# Designing a minibinder against NudI

The site on NudI, a nucleoside triphosphatase from Eubacteriales, posed an awkward chemical problem. It was rich in acidic side chains and built largely from loops, with nonpolar groups scattered among them. A binder had to cover those groups without stranding charges away from water.

Target sequence: MDEYVKKLRKHIGNAPLLLVAAGAIIHKNRKILLQRRADNGNWAIHGGILELGETVEETVKRELNEEIGINPTELKLYKIFSGEDMHTVYPNGDEVYFINVIFLCEGYEGELKQDNEEVIELKWFDVDNLPRDINAPVDKAILKDIEKVLL

Starting sequence of the 71-residue minibinder: SEEEKLIESVKDAIVKVGLKGKLVSELTPEEKLKLYKEINEEMKKRGYYYDLDARKRIARIVVAVKEEQRQ

Modelled complex:
């Protein structure tokens, strides 16, 4: 829950914020696990905003548990994405530039949540056949980058 | 309140798409997508739009409303 962002918005309105997000690409047997977002029906990477006091690893672990029900056992920093490709304007006019810390996760414990209130569907996609309907330009940029590395 | 308006948007959407009486766990991906599209439309009618935090809040409201409807 982003109480920190809500407090900031009371002071600055819709003006641009610089926020840190952390996420994971879950890769196994040349497939990537993606989640279908409830809010727009498009495919996305798992992750969320850092909360005050969290490490990026703590954020990823928390978000993976919340969104897909797993505890990662193998997390390696893949890449930090930043700049104009990480720019988002939400429908209410809120503007954000993200620093996205992306991990590669090739091991985990727990059972995937098939029945999740935030996620319509979880699906494994072949690395060479990723879906075209991607949630946001942020997700597209990250997936294009790792596609090149994993192929 | 803002939350009350979101709850009413969710309730109206459930009725419009004909999914009353089913838990979220019982919905197909197609049913979930249809429901969330209608929630977005109901929110727009009330002047609400998705923000950074909205996805998780709305999802939790949907679960709560459907559980309440099942009793």
């Amino acid at each position: 829950m982003d109480e920190y962002v809500k407090k900031l918005r009371k002071h600055i309105g819709n003006a641009p914020l610089l926020l840190v997000a952390a996420g994971a690409i879950i890769h196994k047997n040349r497939k990537i696990l993606l989640q279908r977002r409830a809010d727009n029906g498009n495919w996305a990477i798992h992750g969320g905003i850092l909360e005050l006091g969290e490490t990026v690893e703590e954020t990823v672990k928390r978000e993976l548990n919340e969104e897909i029900g797993i505890n990662p056992t193998e997390l390696k920093l893949y890449k930090i994405f930043s700049g104009e490709d990480m720019h988002t304007v939400y429908p209410n006019g809120d503007e954000v530039y993200f620093i996205n810390v992306i991990f590669l996760c090739e091991g985990y414990e727990g059972e995937l949540k098939q029945d999740n209130e935030e996620v319509i569907e979880l699906k494994w996609f072949d690395v060479d056949n990723l879906p075209r309907d991607i949630n946001a330009p942020v997700d597209k940029a990250i997936l294009k980058d790792i596609e090149k590395v994993l192929l | 309140s803002e939350e009350e308006k979101l709850i009413e948007s969710v309730k109206d959407a459930i009725v419009k798409v004909g999914l009353k009486g089913k838990l979220v766990s019982e919905l197909t991906p197609e049913e979930k997508l249809k429901l969330y599209k209608e929630i977005n439309e109901e929110m727009k009618k009330r002047g609400y739009y998705y923000d950074l935090d909205a996805r998780k809040r709305i999802a939790r409201i949907v679960v709560a409303v459907k559980e309440e409807q099942r009793q």

All structures and binding outcomes here were computed, and none was measured. Each round mutated the best design so far, called the current lead, and was compared with it.

## Round 1: V24R

Binder V24, in a loop, only grazed target D115. V24R was predicted to be an affinity-reducing change, so the starting design remained the current lead. The variant could not be placed confidently on the target. Arginine might seem a natural partner for aspartate, but its long, charged side chain may have fitted this loop poorly.

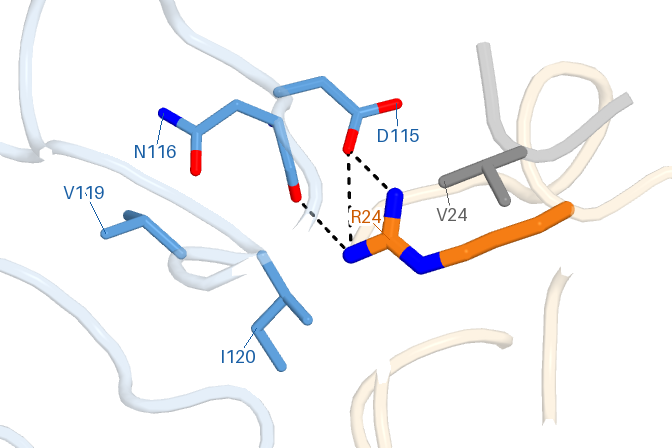
V24R near target D115, N116, V119 and I120, with the old side chain gray, the new one orange and target residues blue. Dashes in these pictures mark polar contacts in a single prediction; the text counts only contacts that most of the models share.

## Round 2: A59V/E67R

In binder helix 3, A59 lay against target E117 and E118, while binder E67 had no lasting contact. The A59V/E67R variant was predicted to be better able to bind the target and became the current lead.

V59 packed against target E118, and R67 formed a salt bridge with target E117. Replacing an acid with a base plausibly suited this acidic loop, while valine added nonpolar surface. Neither mutation was tested alone.

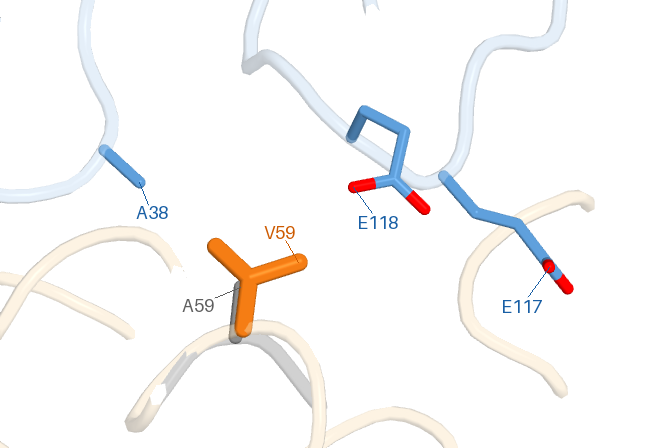
A59V beside target A38, E117 and E118.

## Round 3: K32L/Y36W/D53Q

In binder helix 2, K32 hydrogen-bonded to the backbone of target N116 and V119 and lay against I120, while Y36 covered target A38 and I120. Binder D53, in helix 3, sat near the like-charged target D2. Introducing K32L/Y36W/D53Q was predicted to lower binding sharply, and it was discarded.

No reliable complex emerged. Leucine cannot make lysine's side-chain hydrogen bonds, and tryptophan may have been too bulky, but the individual effects could not be separated.

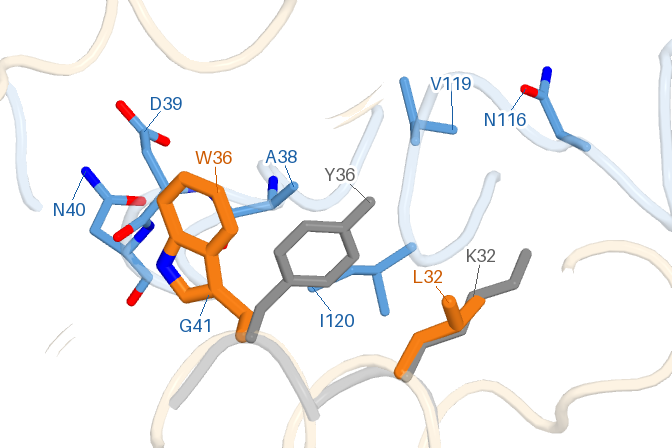
K32L and Y36W laid onto the earlier design's pose, near target A38, N116, V119 and I120.

## Round 4: V63I

Binder V63, in helix 3, rested on target E117. When V63I was introduced, predicted binding improved, making this the current lead.

I63 kept that contact, and binder S25 now packed against target D115 and E117. Glutamate has a nonpolar stem beneath its charged tip, and isoleucine's extra carbon may have covered it better and helped seat the binder against this loop.

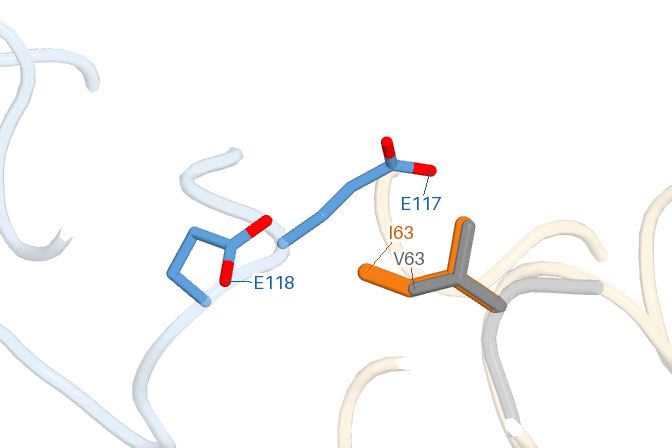
V63I beside target E117 and E118.

## Round 5: Y50P/L52I

In the loop before helix 3, binder Y50 touched target D39 and P91 and shared a backbone hydrogen bond with N92. Binder L52 nestled among target V5, I49, Y90 and F98. Y50P/L52I probably left the binder binding about as tightly, according to the prediction, and was not carried forward.

P50 lost target D39 but kept P91 and the backbone bond, while I52 kept every partner except V5. Preserving the backbone bond and a hydrophobic side chain at binder position 52 seemed to suffice.

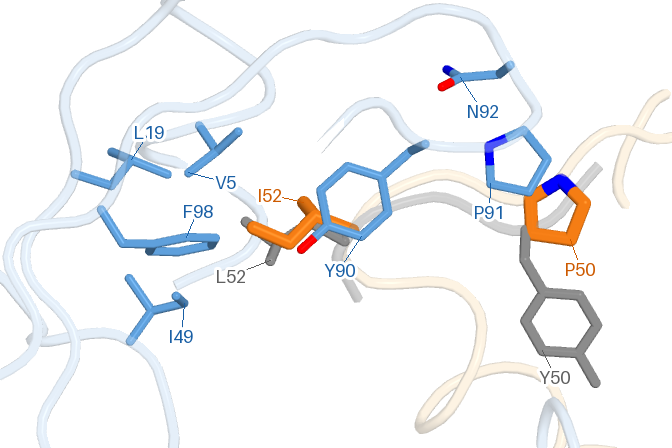
Y50P and L52I among target V5, I49, Y90, P91, N92 and F98.

## Round 6: Y36F

Binder Y36 lay across target A38 and I120. Introducing Y36F greatly decreased the computed affinity, so tyrosine stayed.

F36 retained both contacts, although binder S25 lost target D115. These small differences did not explain so large a drop. The missing hydroxyl may have mattered: Y36 had hydrogen-bonded to the backbone of target E117 in the starting design, though that bond was not seen in the current lead.

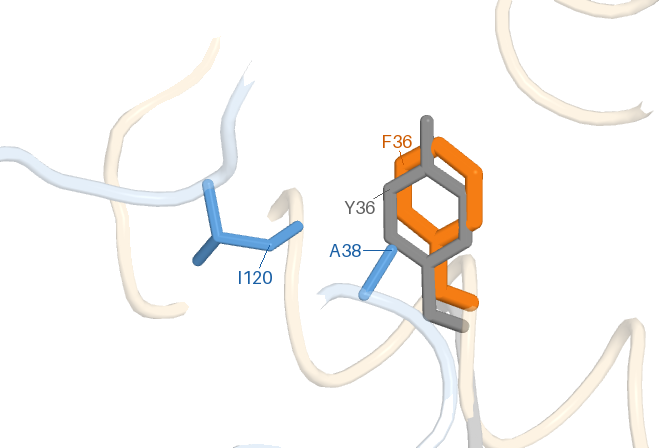
Y36F beside target A38 and I120.

## Round 7: K32I/L52N/R60V

Binder K32 held the backbone of target N116 and V119, L52 occupied the hydrophobic patch around target I49 and Y90, and R60, in helix 3, formed a salt bridge with target E66. K32I/L52N/R60V was modelled as a strongly affinity-reducing change and was dropped.

Its placement on the target was uncertain. Two charged side chains had become nonpolar, and a polar amide had replaced a packed leucine. Any of these could have contributed.

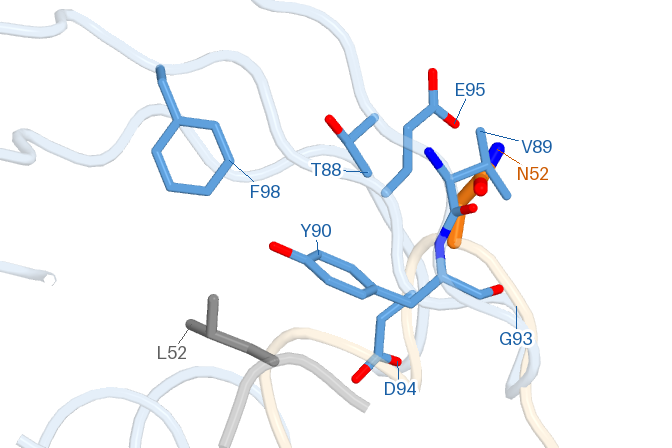
L52N laid onto the earlier design's pose, near target Y90, D94 and F98.

## Round 8: L52K/R60L/I63K

Binder L52 packed against target V5, I49, Y90 and F98, R60 paired with target E66, and I63 rested on target E117. The L52K/R60L/I63K variant was expected to be far less able to bind, leaving the current lead in place.

There was no trustworthy pose to inspect. Burying a charge among hydrophobic groups is costly, which made K52 a plausible culprit, but the other two mutations also removed side chains that touched the target.

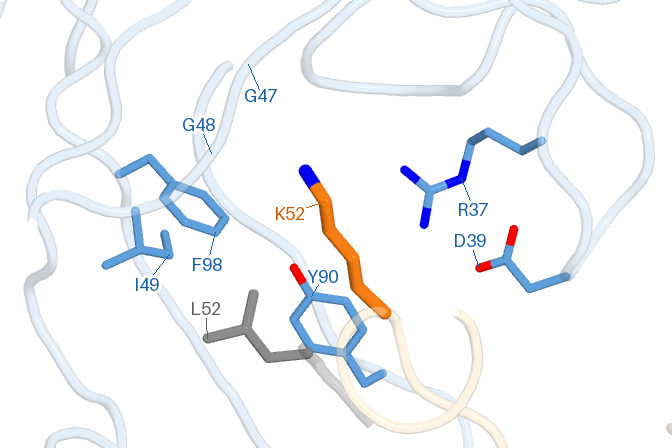
L52K laid onto the earlier design's pose, near target R37, I49, Y90 and F98.

## Round 9: P29L/Y50V

Binder P29, in helix 2, touched target E121, while Y50 contacted target D39 and P91 and bonded to the N92 backbone. Introducing P29L/Y50V was predicted to lower binding substantially, and it was rejected.

L29 still touched target E121, but V50 kept only P91. Binder K32 and L33 both lost their packing on target I120, despite new contacts from binder R55 and I58. Since P50 had also given up target D39 in round 5, the lost backbone bond or the shift around I120 seemed likelier explanations.

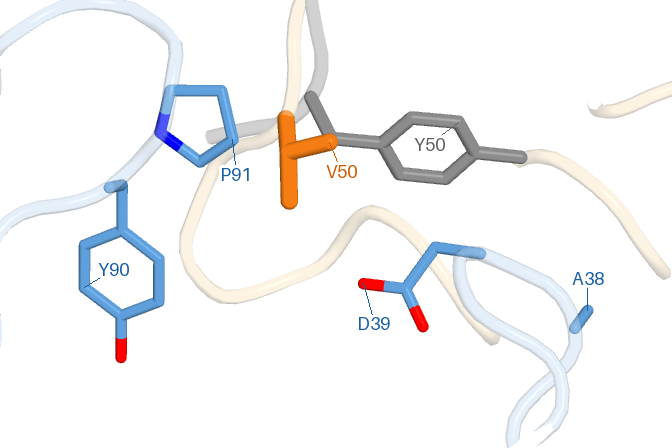
Y50V near target A38, D39, Y90 and P91.

## Round 10: Y36T/R55D

Binder Y36 covered target A38 and I120. Binder R55, in helix 3, lay along target D39 and the like-charged R37 and made a salt bridge with target E67. With Y36T/R55D, predicted binding declined steeply, and the current lead stood.

The complex could not be modelled with confidence. Threonine lacked the ring's reach, and aspartate would have faced two target acids, so both mutations were suspect.

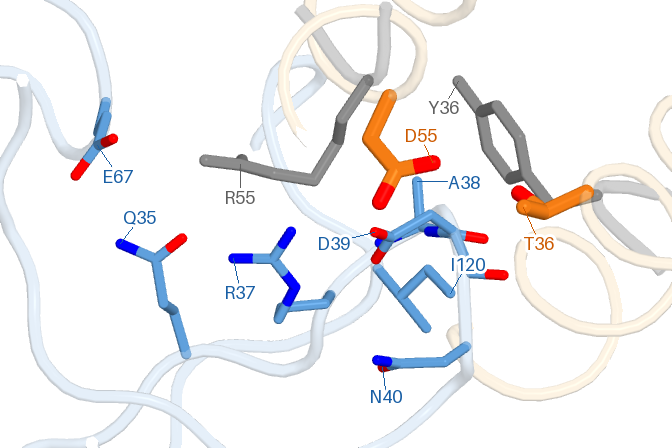
Y36T and R55D laid onto the earlier design's pose, near target R37, A38, D39, E67 and I120.

## Round 11: D53G

Binder D53 only brushed target M1 and D2. In the prediction, D53G left the binder binding about as tightly, and it was not adopted.

G53 made no persistent contact, and binder R57 now lay near the like-charged target K6. The aspartate apparently contributed little at this edge of the interface.

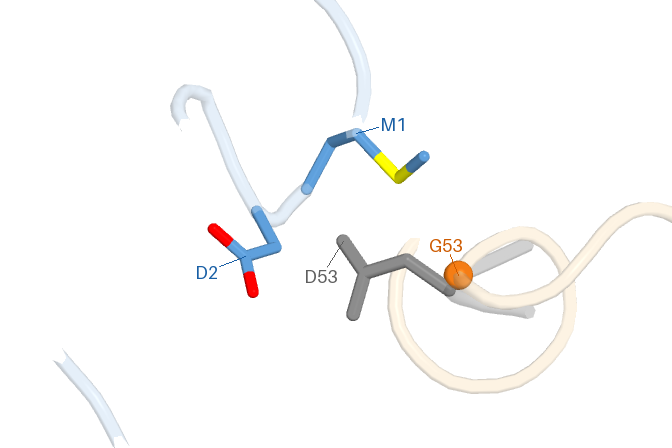
D53G near target M1 and D2.

## Round 12: M43L/Y49K/Y50P

Binder M43, in helix 2, had no regular target partner. Binder loop residue Y49 lay on target P91 and N92, while Y50 touched target D39 and P91 and bonded to the N92 backbone. Introducing M43L/Y49K/Y50P increased the predicted affinity, and this variant became the current lead.

L43 stayed clear of the target, K49 kept tyrosine's partners, and P50 retained P91 and the backbone bond. Binder N40 gained a hydrogen bond to the target D39 backbone, while binder K56 lost a salt bridge to target E67. Both shifts had also occurred in round 5 without benefit, so the contacts left the gain unexplained. Added positive charge or better internal packing may have helped.

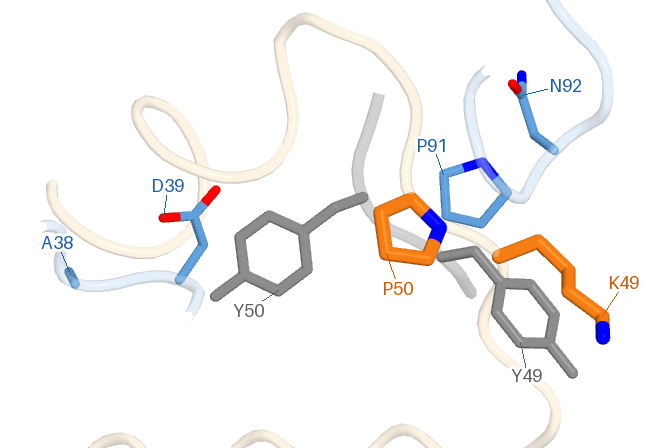
Y49K and Y50P near target A38, D39, P91 and N92.

## Round 13: S25Y/R60P

Binder S25, in a loop, sat against target D115 and E117, while R60 no longer had a stable target contact. S25Y/R60P was computed to be a severely affinity-reducing change and was set aside.

Y25 kept serine's partners, P60 found none, and binder K49 lost target P91. Proline lacks the backbone NH that a helix needs, so it may have distorted helix 3, though tyrosine's bulk could also have mattered.

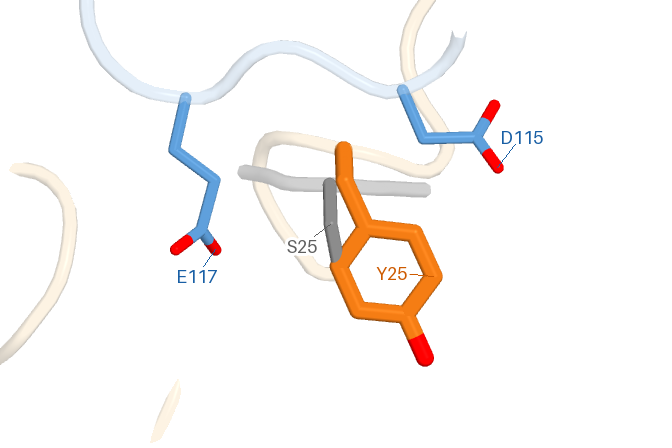
S25Y beside target D115 and E117.

## Round 14: S25I/K32V

Binder S25 touched target D115 and E117, and K32 bonded to the backbone of target N116 and V119 while lying against I120. The S25I/K32V variant was predicted to be much less able to bind and was not kept.

No dependable pose was found. Both mutations put branched hydrocarbons beside a polar loop, and valine could not have replaced lysine's hydrogen bonds.

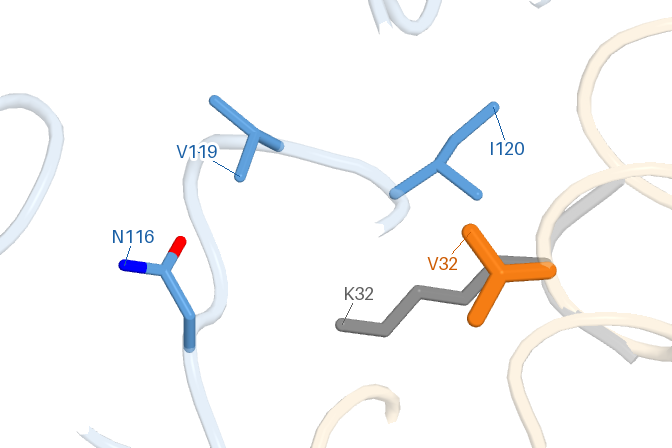
K32V laid onto the earlier design's pose, near target N116, V119 and I120.

## Round 15: N40Q/D51G

Binder N40, in helix 2, hydrogen-bonded to the backbone of target D39, and binder loop residue D51 sat near the like-charged target D94. Introducing N40Q/D51G was predicted to leave binding roughly intact, so the current lead was retained.

Q40 merely skimmed target D39, and G51 lightly touched target Y90, N92 and D94. Relief of repulsion may have offset the lost hydrogen bond, or neither mattered much.

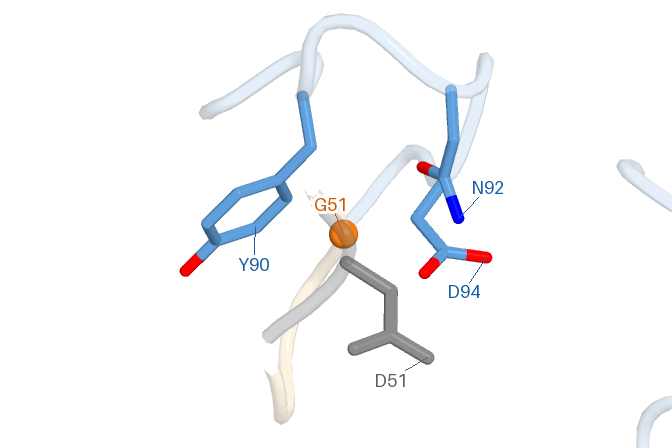
D51G near target Y90, N92 and D94.

## Round 16: S25W/D51Y

Binder S25 rested against target D115 and E117, and binder D51 lay close to target D94. When S25W/D51Y was introduced, modelled binding fell heavily, and the variant was abandoned.

Its position on the target was unresolved. Either large ring might have crowded the interface. Every enlargement of S25 had accompanied a steep predicted loss, though always with a second mutation.

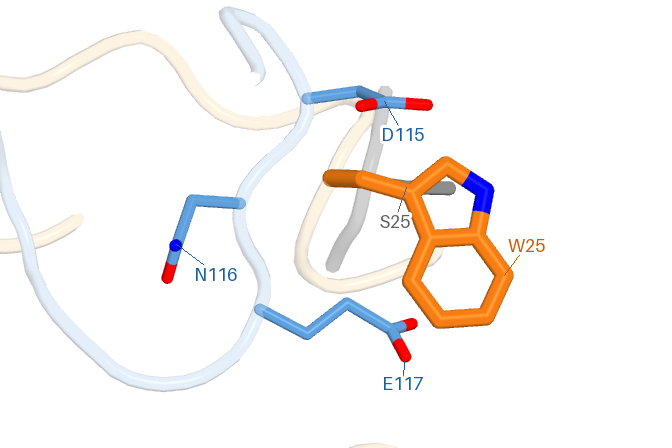
S25W laid onto the earlier design's pose, near target D115, N116 and E117.

## Round 17: K32H/Y36E

Binder K32 gripped the backbone of target N116 and V119, and it shared target I120 with Y36, which also covered A38. K32H/Y36E probably left the binder binding far less tightly, by prediction, and was turned down.

No convincing complex emerged. Histidine is shorter than lysine and usually uncharged, while glutamate would have brought negative charge to a nonpolar contact amid acidic loops.

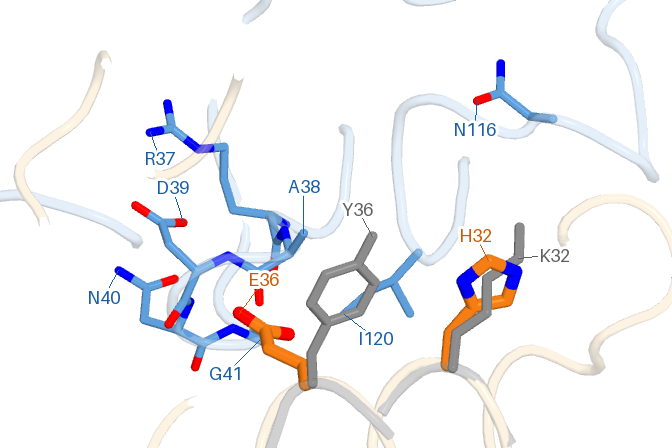
K32H and Y36E laid onto the earlier design's pose, near target A38, D39, N116 and I120.

## What NudI wants from a binder

The best design came from round 12 and carried M43L/Y49K/Y50P/A59V/V63I/E67R. It had a confidently modelled interface and was predicted to bind far better than the starting design.

Final sequence: SEEEKLIESVKDAIVKVGLKGKLVSELTPEEKLKLYKEINEELKKRGYKPDLDARKRIVRIVIAVKREQRQ

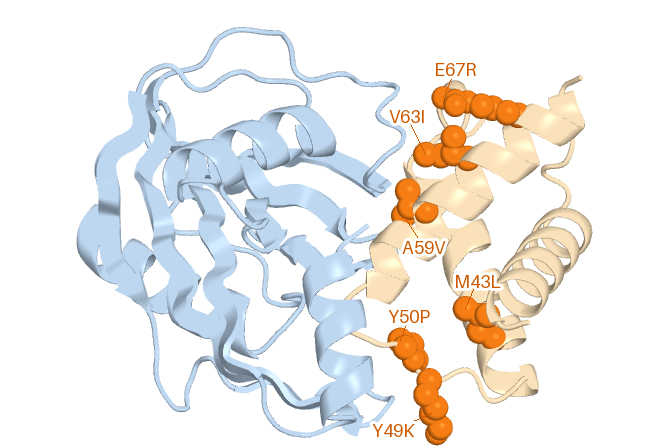
The whole final complex, with the target pale blue, the binder pale orange and side chains that differ from the start as orange spheres.

Along target residues D115 to E121, the predictions favored binder K32 for backbone hydrogen bonds, Y36 across target A38 and I120, and a small side chain at position 25. Helix 3 did best with branched nonpolar residues at 59 and 63 against target E118 and E117, and arginine at 67 pairing with E117. Of these, only tyrosine at 36 and isoleucine at 63 were supported by single mutations.

Around target I49 and Y90, the predictions favored leucine or isoleucine at binder position 52. The best design also had K49 and P50 against target P91, a backbone hydrogen bond from position 50 to target N92, and binder R55 paired with target E67. Binder positions 40, 51 and 53 tolerated the conservative or smaller replacements made in rounds 11 and 15.

The predictions argued most directly against arginine at binder position 24 and the loss of Y36's hydroxyl. Combined mutations also cautioned against replacing K32, bulk at 25, polar or charged side chains at 52, an acid at 55 and proline in the middle of helix 3.